Researcher: The target is ribonuclease VapC from Bacillales: MSRGYLLDTNIAIAILTNESNVIDFIQQASRDKMPIYFSAITVSEVFAGLKHEEQLLAEKLFTSKRCIDVTSEIAKLAGTLRRNFKRKGRKLKTPDALIIETASVHELTLVSRDSDMKSVEQELDIPRLNIDAN

The starting minibinder is: QEEEEEEEEAEKILDFLERMFPIFRNLNRIVRRRRRRNGGGDDDELAKIAKFIKYLMILLVILALEVVENAIEQQ

Here is the predicted structure of the unmutated complex.
């Protein structure tokens, strides 16, 4: 059983832009008592594109309780994952590999909407949820 | 019994938040509709209201996250 959800960067942005399907997802996760987490990679990516009006809300969203640091263990696993994909003729970007291995190490379900993650999910041992499915 | 009461309190908070999201979503829809009807340029006040409703909805999301986190921390 998953210990919670790890939301990728596009989902974090969708929260800050008030997308209704993401709001509905979070309401359901709360009913299921599933905690929500973000990788430090996602925090960095969101802050790089953050608008002035989003600053205060982003600070409240990315408290330390919800943010998972990139450890050396996660970094090594992400590098190995990228090498394995390269051997198969596929490209996996470093931020994605770090987020995937964060979910793996912490036993979380990865939540995304990126079609690249859909193809990667079929070759991974971690559960993934596509928030736009249906 | 004390654990049961704490879980019931968390559920009541989540029920309240669940009721509030549709209300704010509908208010936001009404404000955006009126803003489009007025052309957008003369109604800086409607733009401020739409932004405030959006801000409140995001704060409600954050509160829902806090409720779950607090429940887990007490285990």
């Amino acid at each position: 059983m998953s210990r919670g959800y790890l939301l990728d960067t596009n989902i974090a942005i969708a929260i800050l832009t008030n997308e209704s399907n993401v709001i509905d997802f979070i309401q359901q996760a709360s009913r299921d008592k599933m905690p929500i987490y973000f990788s430090a990679i996602t925090v960095s990516e969101v802050f790089a594109g953050l608008k002035h009006e989003e600053q205060l809300l982003a600070e409240k969203l990315f408290t330390s309780k919800r943010c998972i640091d990139v450890t050396s263990e996660i970094a090594k696993l992400a590098g190995t994952l990228r090498r394995n994909f390269k051997r198969k003729g596929r490209k996996l970007k470093t931020p994605d590999a770090l987020i995937i291995e964060t979910a793996s190490v912490h036993e979380l379900t990865l939540v995304s909407r990126d079609s690249d993650m859909k193809s990667v999910e079929q070759e991974l041992d971690i559960p993934r949820l596509n928030i736009d499915a249906n | 019994q004390e654990e049961e009461e704490e879980e019931e309190e968390a559920e009541k908070i989540l029920d309240f938040l669940e009721r509030m999201f549709p209300i704010f979503r509908n208010l936001n829809r009404i404000v955006r509709r009126r803003r489009r009807r007025n052309g957008g340029g003369d109604d800086d006040e409607l733009a401020k209201i739409a932004k405030f409703i959006k801000y409140l909805m995001i704060l409600l999301v954050i509160l829902a996250l806090e409720v779950v986190e607090n429940a887990i921390e007490q285990q």

Modeller: All structures and binding effects here are computed predictions, not measurements.

Researcher: Take Val68Ser with Glu69Trp, in the binder's second helix. Val68 rests against target Ser30 and Lys33, and Glu69 forms a salt bridge with target Arg66. Is this candidate predicted to bind more strongly?

Modeller: No, more weakly. Ser68 hydrogen-bonds to the backbone of target Ser30, and Trp69 meets target Pro35, Tyr37 and Lys65. These contacts probably don't repay the lost valine packing and Arg66 bridge. The starting design remains the parent.

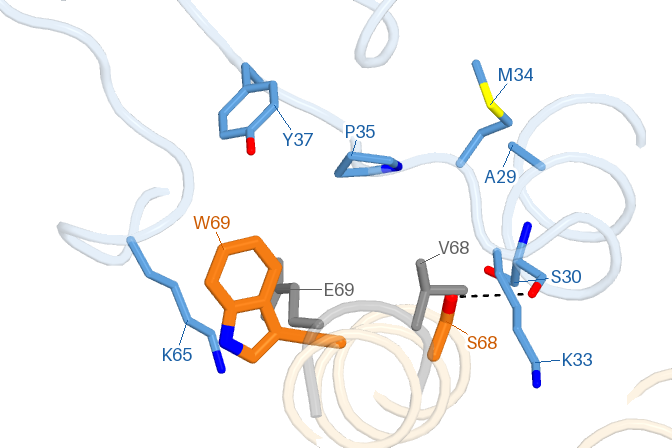
Val68Ser and Glu69Trp near target Ser30, Lys33, Pro35 and Lys65, with old side chains gray, new ones orange and target residues blue. Here and below, any dashes link polar atoms that lie close in one sampled model; only those that persist from model to model count as bonds in the text.

Researcher: Next is Val68Glu with Asn28His, at a first-helix position that grazes target Asn18. True or false: candidate and parent bind about equally in the model?

Modeller: False; predicted binding is far worse, with no reliable placement on the target. Putting a charge where valine fitted may be costly, though His28 could contribute.

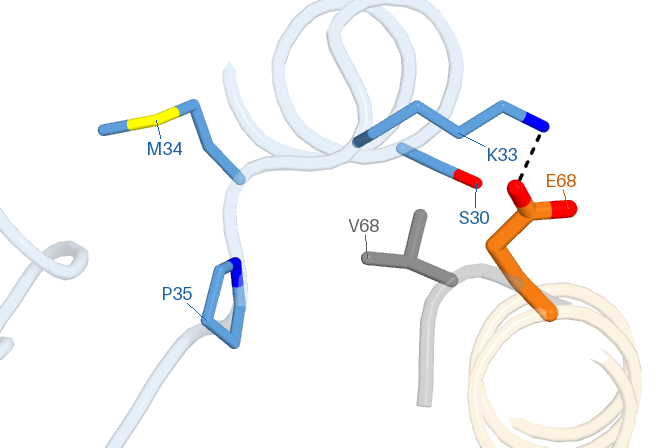
Val68Glu near target Ser30, Lys33 and Pro35.

Researcher: Binder Val61 contacts target Ile23 and Ile26, and Leu65 contacts target Ile26, Ile36 and Arg66. Do Val61Ile and Leu65Val make the modelled association less stable?

Modeller: No, stability is about the same. Ile61 reaches target Gln27 as well, while Val65 loses Ile26. This greasy patch seems to tolerate a redistribution of hydrophobic bulk. The parent stays.

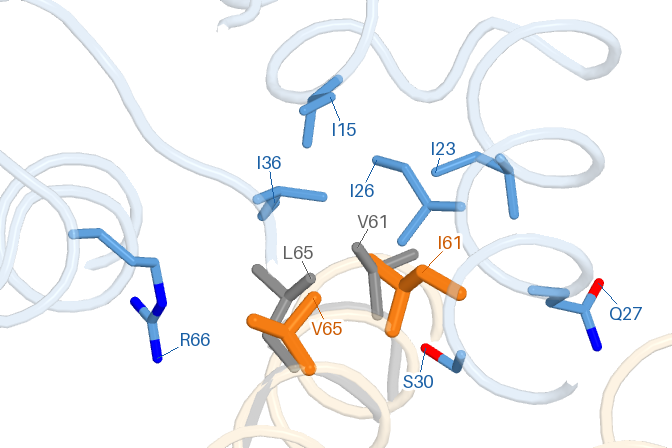
Val61Ile and Leu65Val near target Ile23, Ile26, Gln27 and Ile36.

Researcher: Binder Tyr55 lies against target Leu57, and Ala64 skims target Ser30. Is the Tyr55Trp, Ala64Tyr candidate a stronger predicted binder?

Modeller: No, a weaker one. Trp55 adds target Leu56 and a hydrogen bond to the Glu53 backbone, and Tyr64 meets target Gln27 and Ser30. But binder Leu14, Phe21 and Val68 lose contacts, so the added bulk may unsettle the fit.

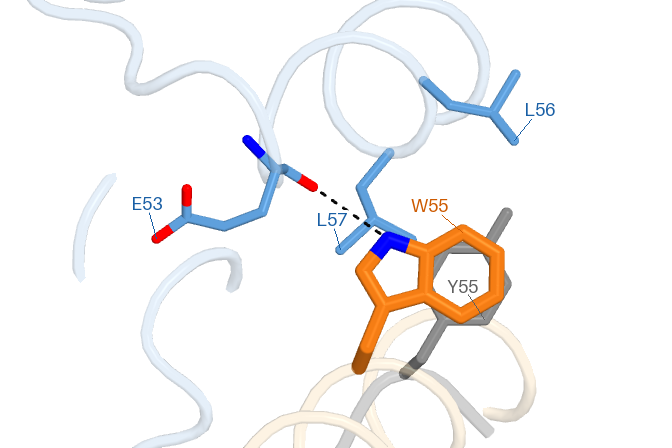
Tyr55Trp beside target Glu53, Leu56 and Leu57.

Researcher: Now Glu11Ile, where the first helix brushes target Lys33, with Val68Gln beside target Ser30 and Lys33. Is it true that predicted binding matches the parent's?

Modeller: False; it is far worse, and no dependable complex emerges. Every polar replacement of Val68 so far accompanies a loss, suggesting a need for a compact nonpolar group, although none comes alone.

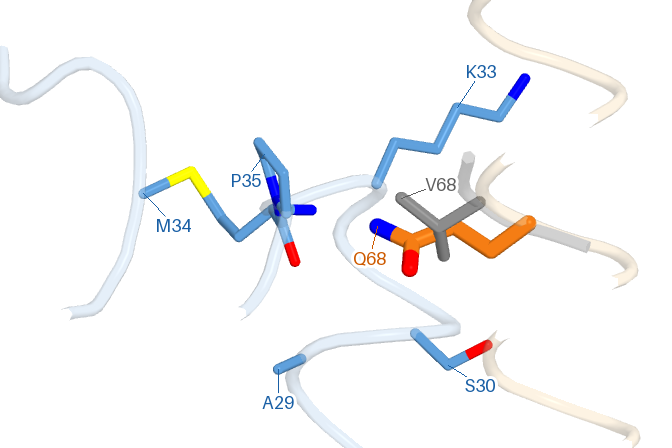
Val68Gln near target Ser30, Lys33 and Pro35.

Researcher: Tyr55Trp returns at target Leu57, with Glu69Asp shortening the acid that pairs with target Arg66. Is the computed association less stable?

Modeller: Yes, less stable. Asp69 keeps the salt bridge and Trp55 adds target Leu56, but binder Leu14 leaves target Ser30 and Leu59 leaves target Lys60. Tryptophan, common to both candidates with this loss at Leu14, may shift the binder.

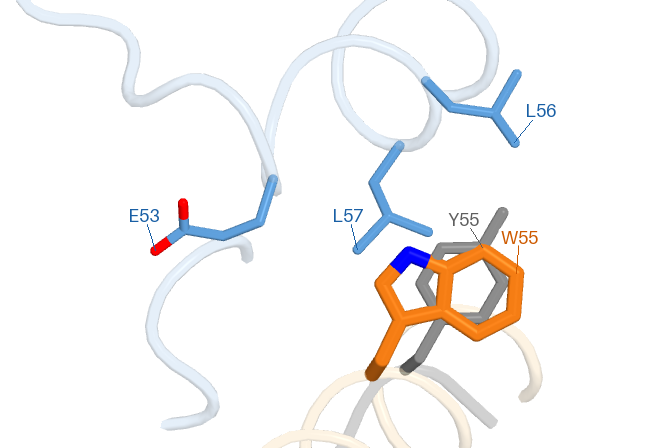
Tyr55Trp near target Glu53, Leu56 and Leu57.

Researcher: Pair Glu69Asp instead with Glu18Phe, replacing a first-helix salt bridge to target Arg31. Is stronger binding expected?

Modeller: No, it binds about as well, so the parent stays. Phe18 lies along target Gln27 and Arg31, apparently trading charge pairing for comparable packing. Asp69 again holds target Arg66, which casts more suspicion on Trp55 in the previous candidate.

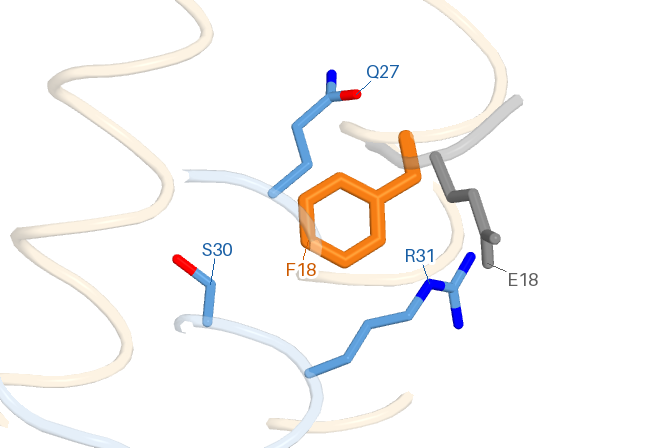
Glu18Phe beside target Gln27, Ser30 and Arg31.

Researcher: Near the binder's C-terminus, Ile72 touches target Pro35 and Glu73 pairs with target Lys65. True or false: Ile72Phe with Glu73Trp leaves predicted binding about equal?

Modeller: True. Phe72 meets target Lys33, while Trp73 hydrogen-bonds to that residue's backbone and covers Pro35. Binder Glu69 and Asn70 take over target Lys65, which may explain the even exchange. Neither replacement is kept.

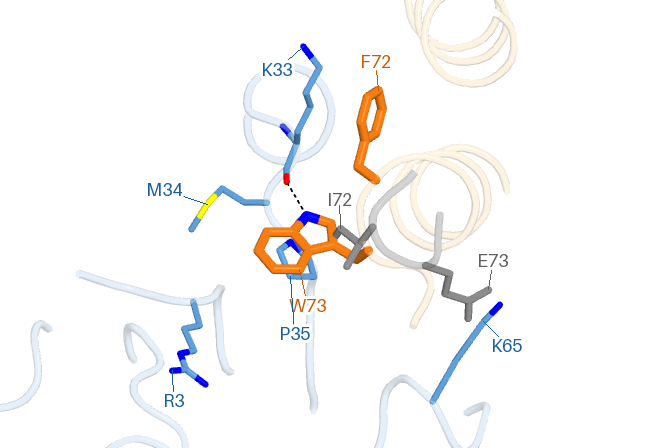
Ile72Phe and Glu73Trp near target Lys33, Pro35 and Lys65.

Researcher: In the first helix, Leu14 contacts target Ser30, and Phe21 contacts target Ile23 and Gln27. Do Leu14Gly and Phe21Tyr destabilize the predicted complex?

Modeller: No, stability is similar, and the parent stands. Tyr21 keeps the ring's contacts and hydrogen-bonds to target Asn18. Gly14 has no lasting contact and glycine favors helices poorly, so a gain and a loss may cancel.

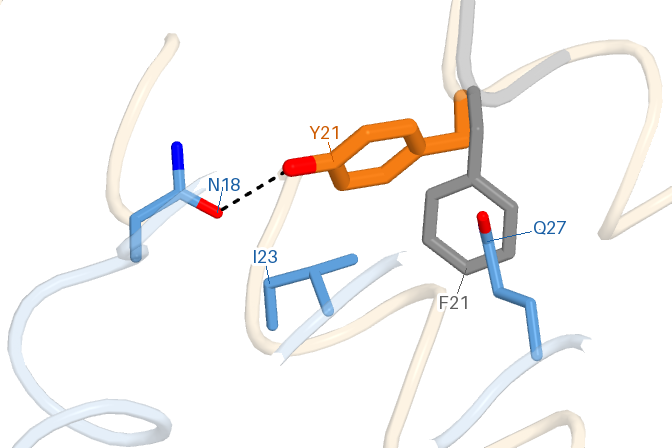
Phe21Tyr beside target Asn18, Ile23 and Gln27.

Researcher: Consider Leu65Lys, at target Ile26, Ile36 and Arg66, with Glu66Arg, whose glutamate only brushes that arginine. Does the model make this a stronger binder?

Modeller: No, a far weaker one, without a trustworthy binding position. Likely causes are a charge forced among isoleucines and added positive charge near the target's arginine.

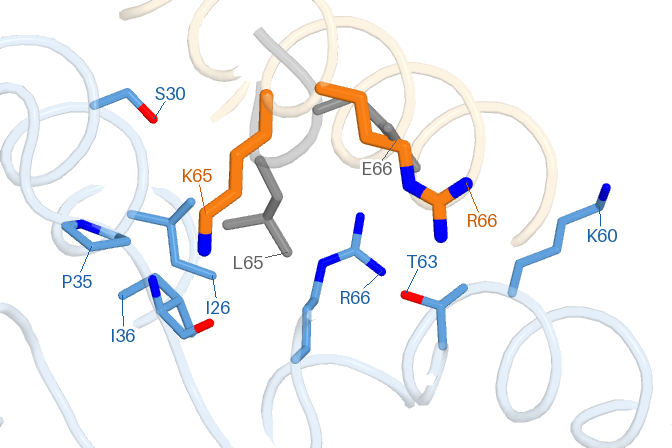
Leu65Lys and Glu66Arg, overlaid on the parent's pose, near target Ile26, Ile36, Lys60 and Arg66.

Researcher: Phe21Ser removes the ring at target Ile23 and Gln27, and Ile62Asp replaces a contact with target Lys60 and Leu61. The claim is about equal predicted binding. True or false?

Modeller: True. Ser21 hydrogen-bonds to target Gln27, and Asp62 forms salt bridges with target Lys60 and Arg66. Those complementary partners plausibly offset the lost hydrophobic contact. The parent is unchanged.

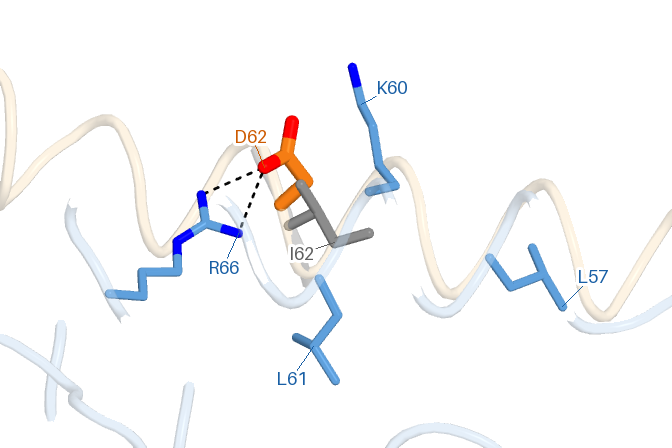
Ile62Asp near target Lys60, Leu61 and Arg66.

Researcher: Try Phe21Tyr, at target Ile23 and Gln27, with Ala64Thr, where alanine hardly reaches target Ser30. Is the modelled association less stable?

Modeller: No, it becomes more stable, and this candidate becomes the parent. Tyr21 hydrogen-bonds to target Asn18 and retains Ile23, while Thr64 still only skims Ser30. The hydroxyl may help now that binder Leu14 is intact, but threonine's share can't be separated.

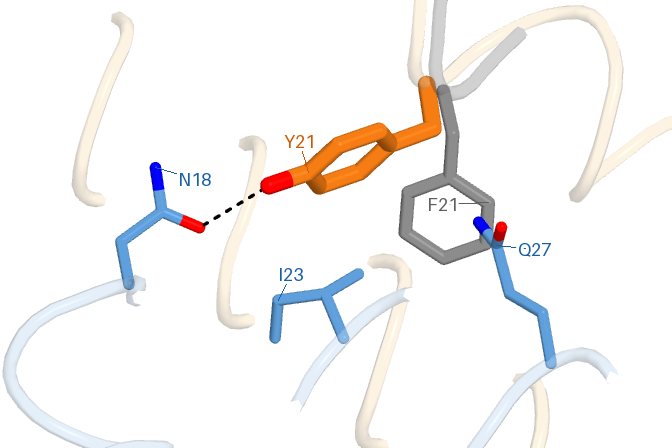
Phe21Tyr near target Asn18, Ile23 and Gln27.

Researcher: On that parent, Glu18Phe replaces the bridge to target Arg31, and Ala71Tyr enlarges a second-helix residue with no persistent contact. Is predicted binding stronger?

Modeller: Yes, stronger, so both replacements carry forward. Phe18 lies along target Gln27 and Arg31, Tyr71 rests against target Lys33, and Thr64 now hydrogen-bonds to target Ser30. Rings can cover the hydrocarbon stretches of long polar side chains, which may explain the gain.

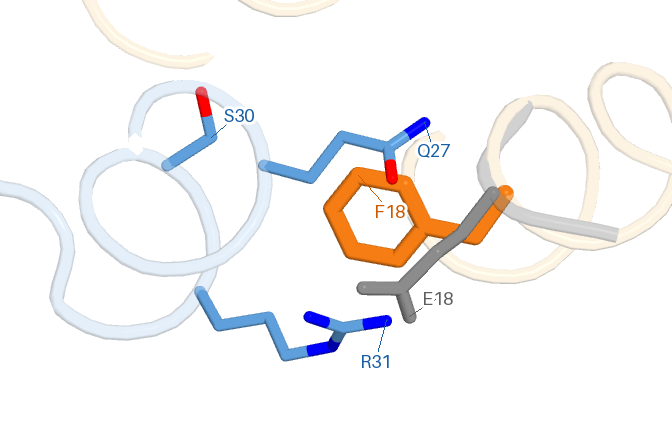
Glu18Phe near target Gln27, Ser30 and Arg31.

Researcher: Binder Ile58 contacts target Leu16, Asn18 and Leu57, and Thr64 has that Ser30 bond. True or false: Ile58Val with Thr64Met binds about like the new parent in the model?

Modeller: True. Val58 loses target Asn18 but holds both leucines, probably the essential part. Met64 exchanges the hydrogen bond for contact with target Gln27. Neither is adopted.

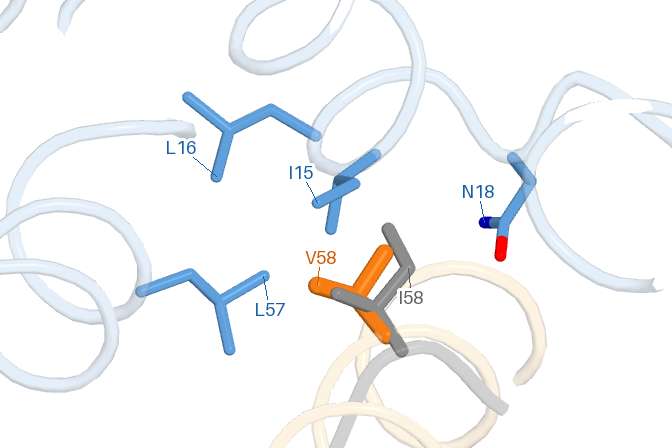
Ile58Val near target Leu16, Asn18 and Leu57.

Researcher: Thr64Met again replaces the Ser30 partner, now with Asp44Glu, at a second-helix position that doesn't engage the target. Does predicted stability fall?

Modeller: No, it holds about level. Glu44 also stays clear, and Met64 again meets target Gln27, so packing seems able to substitute for the hydrogen bond. The parent stays.

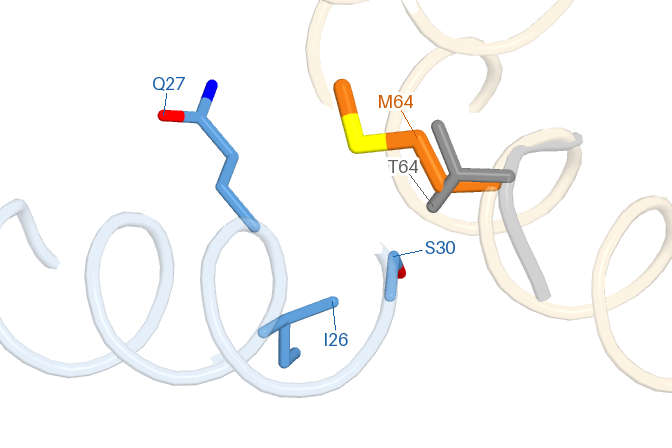
Thr64Met near target Ile26, Gln27 and Ser30.

Researcher: Binder Tyr55 and Leu59 both touch target Leu57, and Leu59 also reaches target Lys60. Is Tyr55Glu with Leu59Met expected to bind more strongly?

Modeller: No, about as well, and neither is kept. Both new side chains still contact target Leu57, though Met59 loses Lys60. Position 55 apparently needs no ring, perhaps because glutamate's hydrocarbon portion suffices.

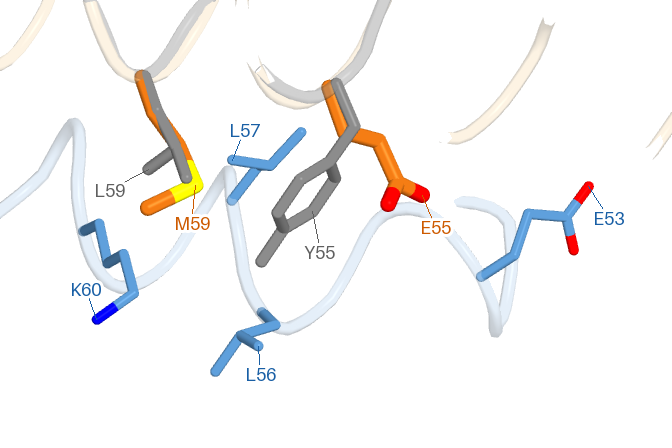
Tyr55Glu and Leu59Met near target Leu56, Leu57 and Lys60.

Researcher: Phe18Ser removes the ring along target Gln27 and Arg31, and Leu59Lys puts a charge by target Leu57 and Lys60. True or false: predicted binding is about equal?

Modeller: True, and the parent remains. Ser18 and Lys59 make only glancing contact, and binder Thr64 loses its hydrogen bond. The contacts don't explain this tolerance; both positions may be peripheral.

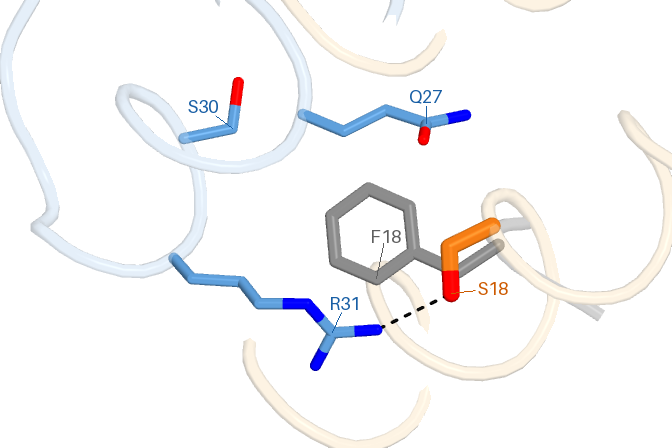
Phe18Ser near target Gln27, Ser30 and Arg31.

Researcher: Phe18Glu restores the acid by target Gln27 and Arg31, and Tyr55Phe removes a hydroxyl by target Leu57. Is the computed association less stable?

Modeller: No, about the same. Glu18 regains the Arg31 bridge, and Phe55 touches target Leu56 and Leu57. Position 18's tolerance suggests that Tyr71 supplied more of the earlier gain, though it never appears as a lone replacement.

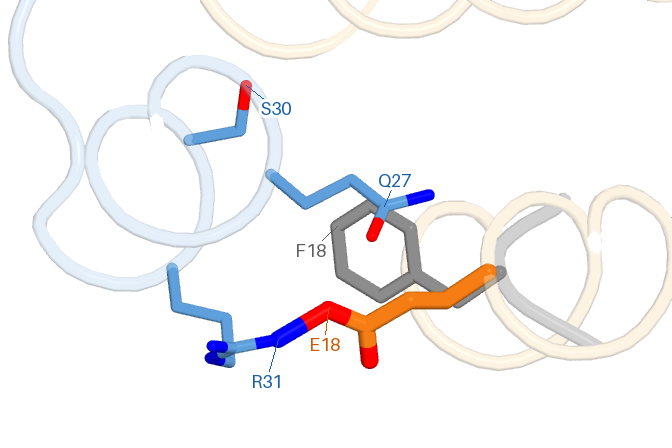
Phe18Glu near target Gln27, Ser30 and Arg31.

Researcher: Which design comes out best overall?

Modeller: The current parent, carrying Glu18Phe, Phe21Tyr, Ala64Thr and Ala71Tyr. It is predicted to bind far better than the start, with a confidently modelled interface: QEEEEEEEEAEKILDFLFRMYPIFRNLNRIVRRRRRRNGGGDDDELAKIAKFIKYLMILLVILTLEVVENYIEQQ

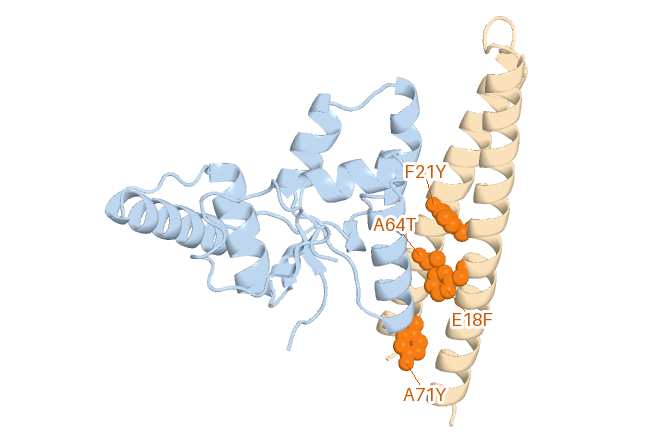
The final complex, with the target pale blue, the binder pale orange and side chains that differ from the start as orange spheres.

Researcher: What does this target want from a binder?

Modeller: The predictions favor a second helix with aliphatic side chains at 58, 61 and 65, against target Leu16, Leu57, Ile23, Ile26 and Ile36, and valine at 68 beside target Ser30 and Lys33. An acid at binder 69 suits target Arg66, and position 62 accepts isoleucine or an aspartate paired with the nearby positive charges.

The predicted gains come with Tyr21 bonding to target Asn18, Thr64 beside target Ser30 and Tyr71 against target Lys33. Binder positions 18 and 59 are permissive. The predictions argue against polar residues at 68, positive charges at 65 and 66 together, and tryptophan at 55, although each warning rests on paired replacements.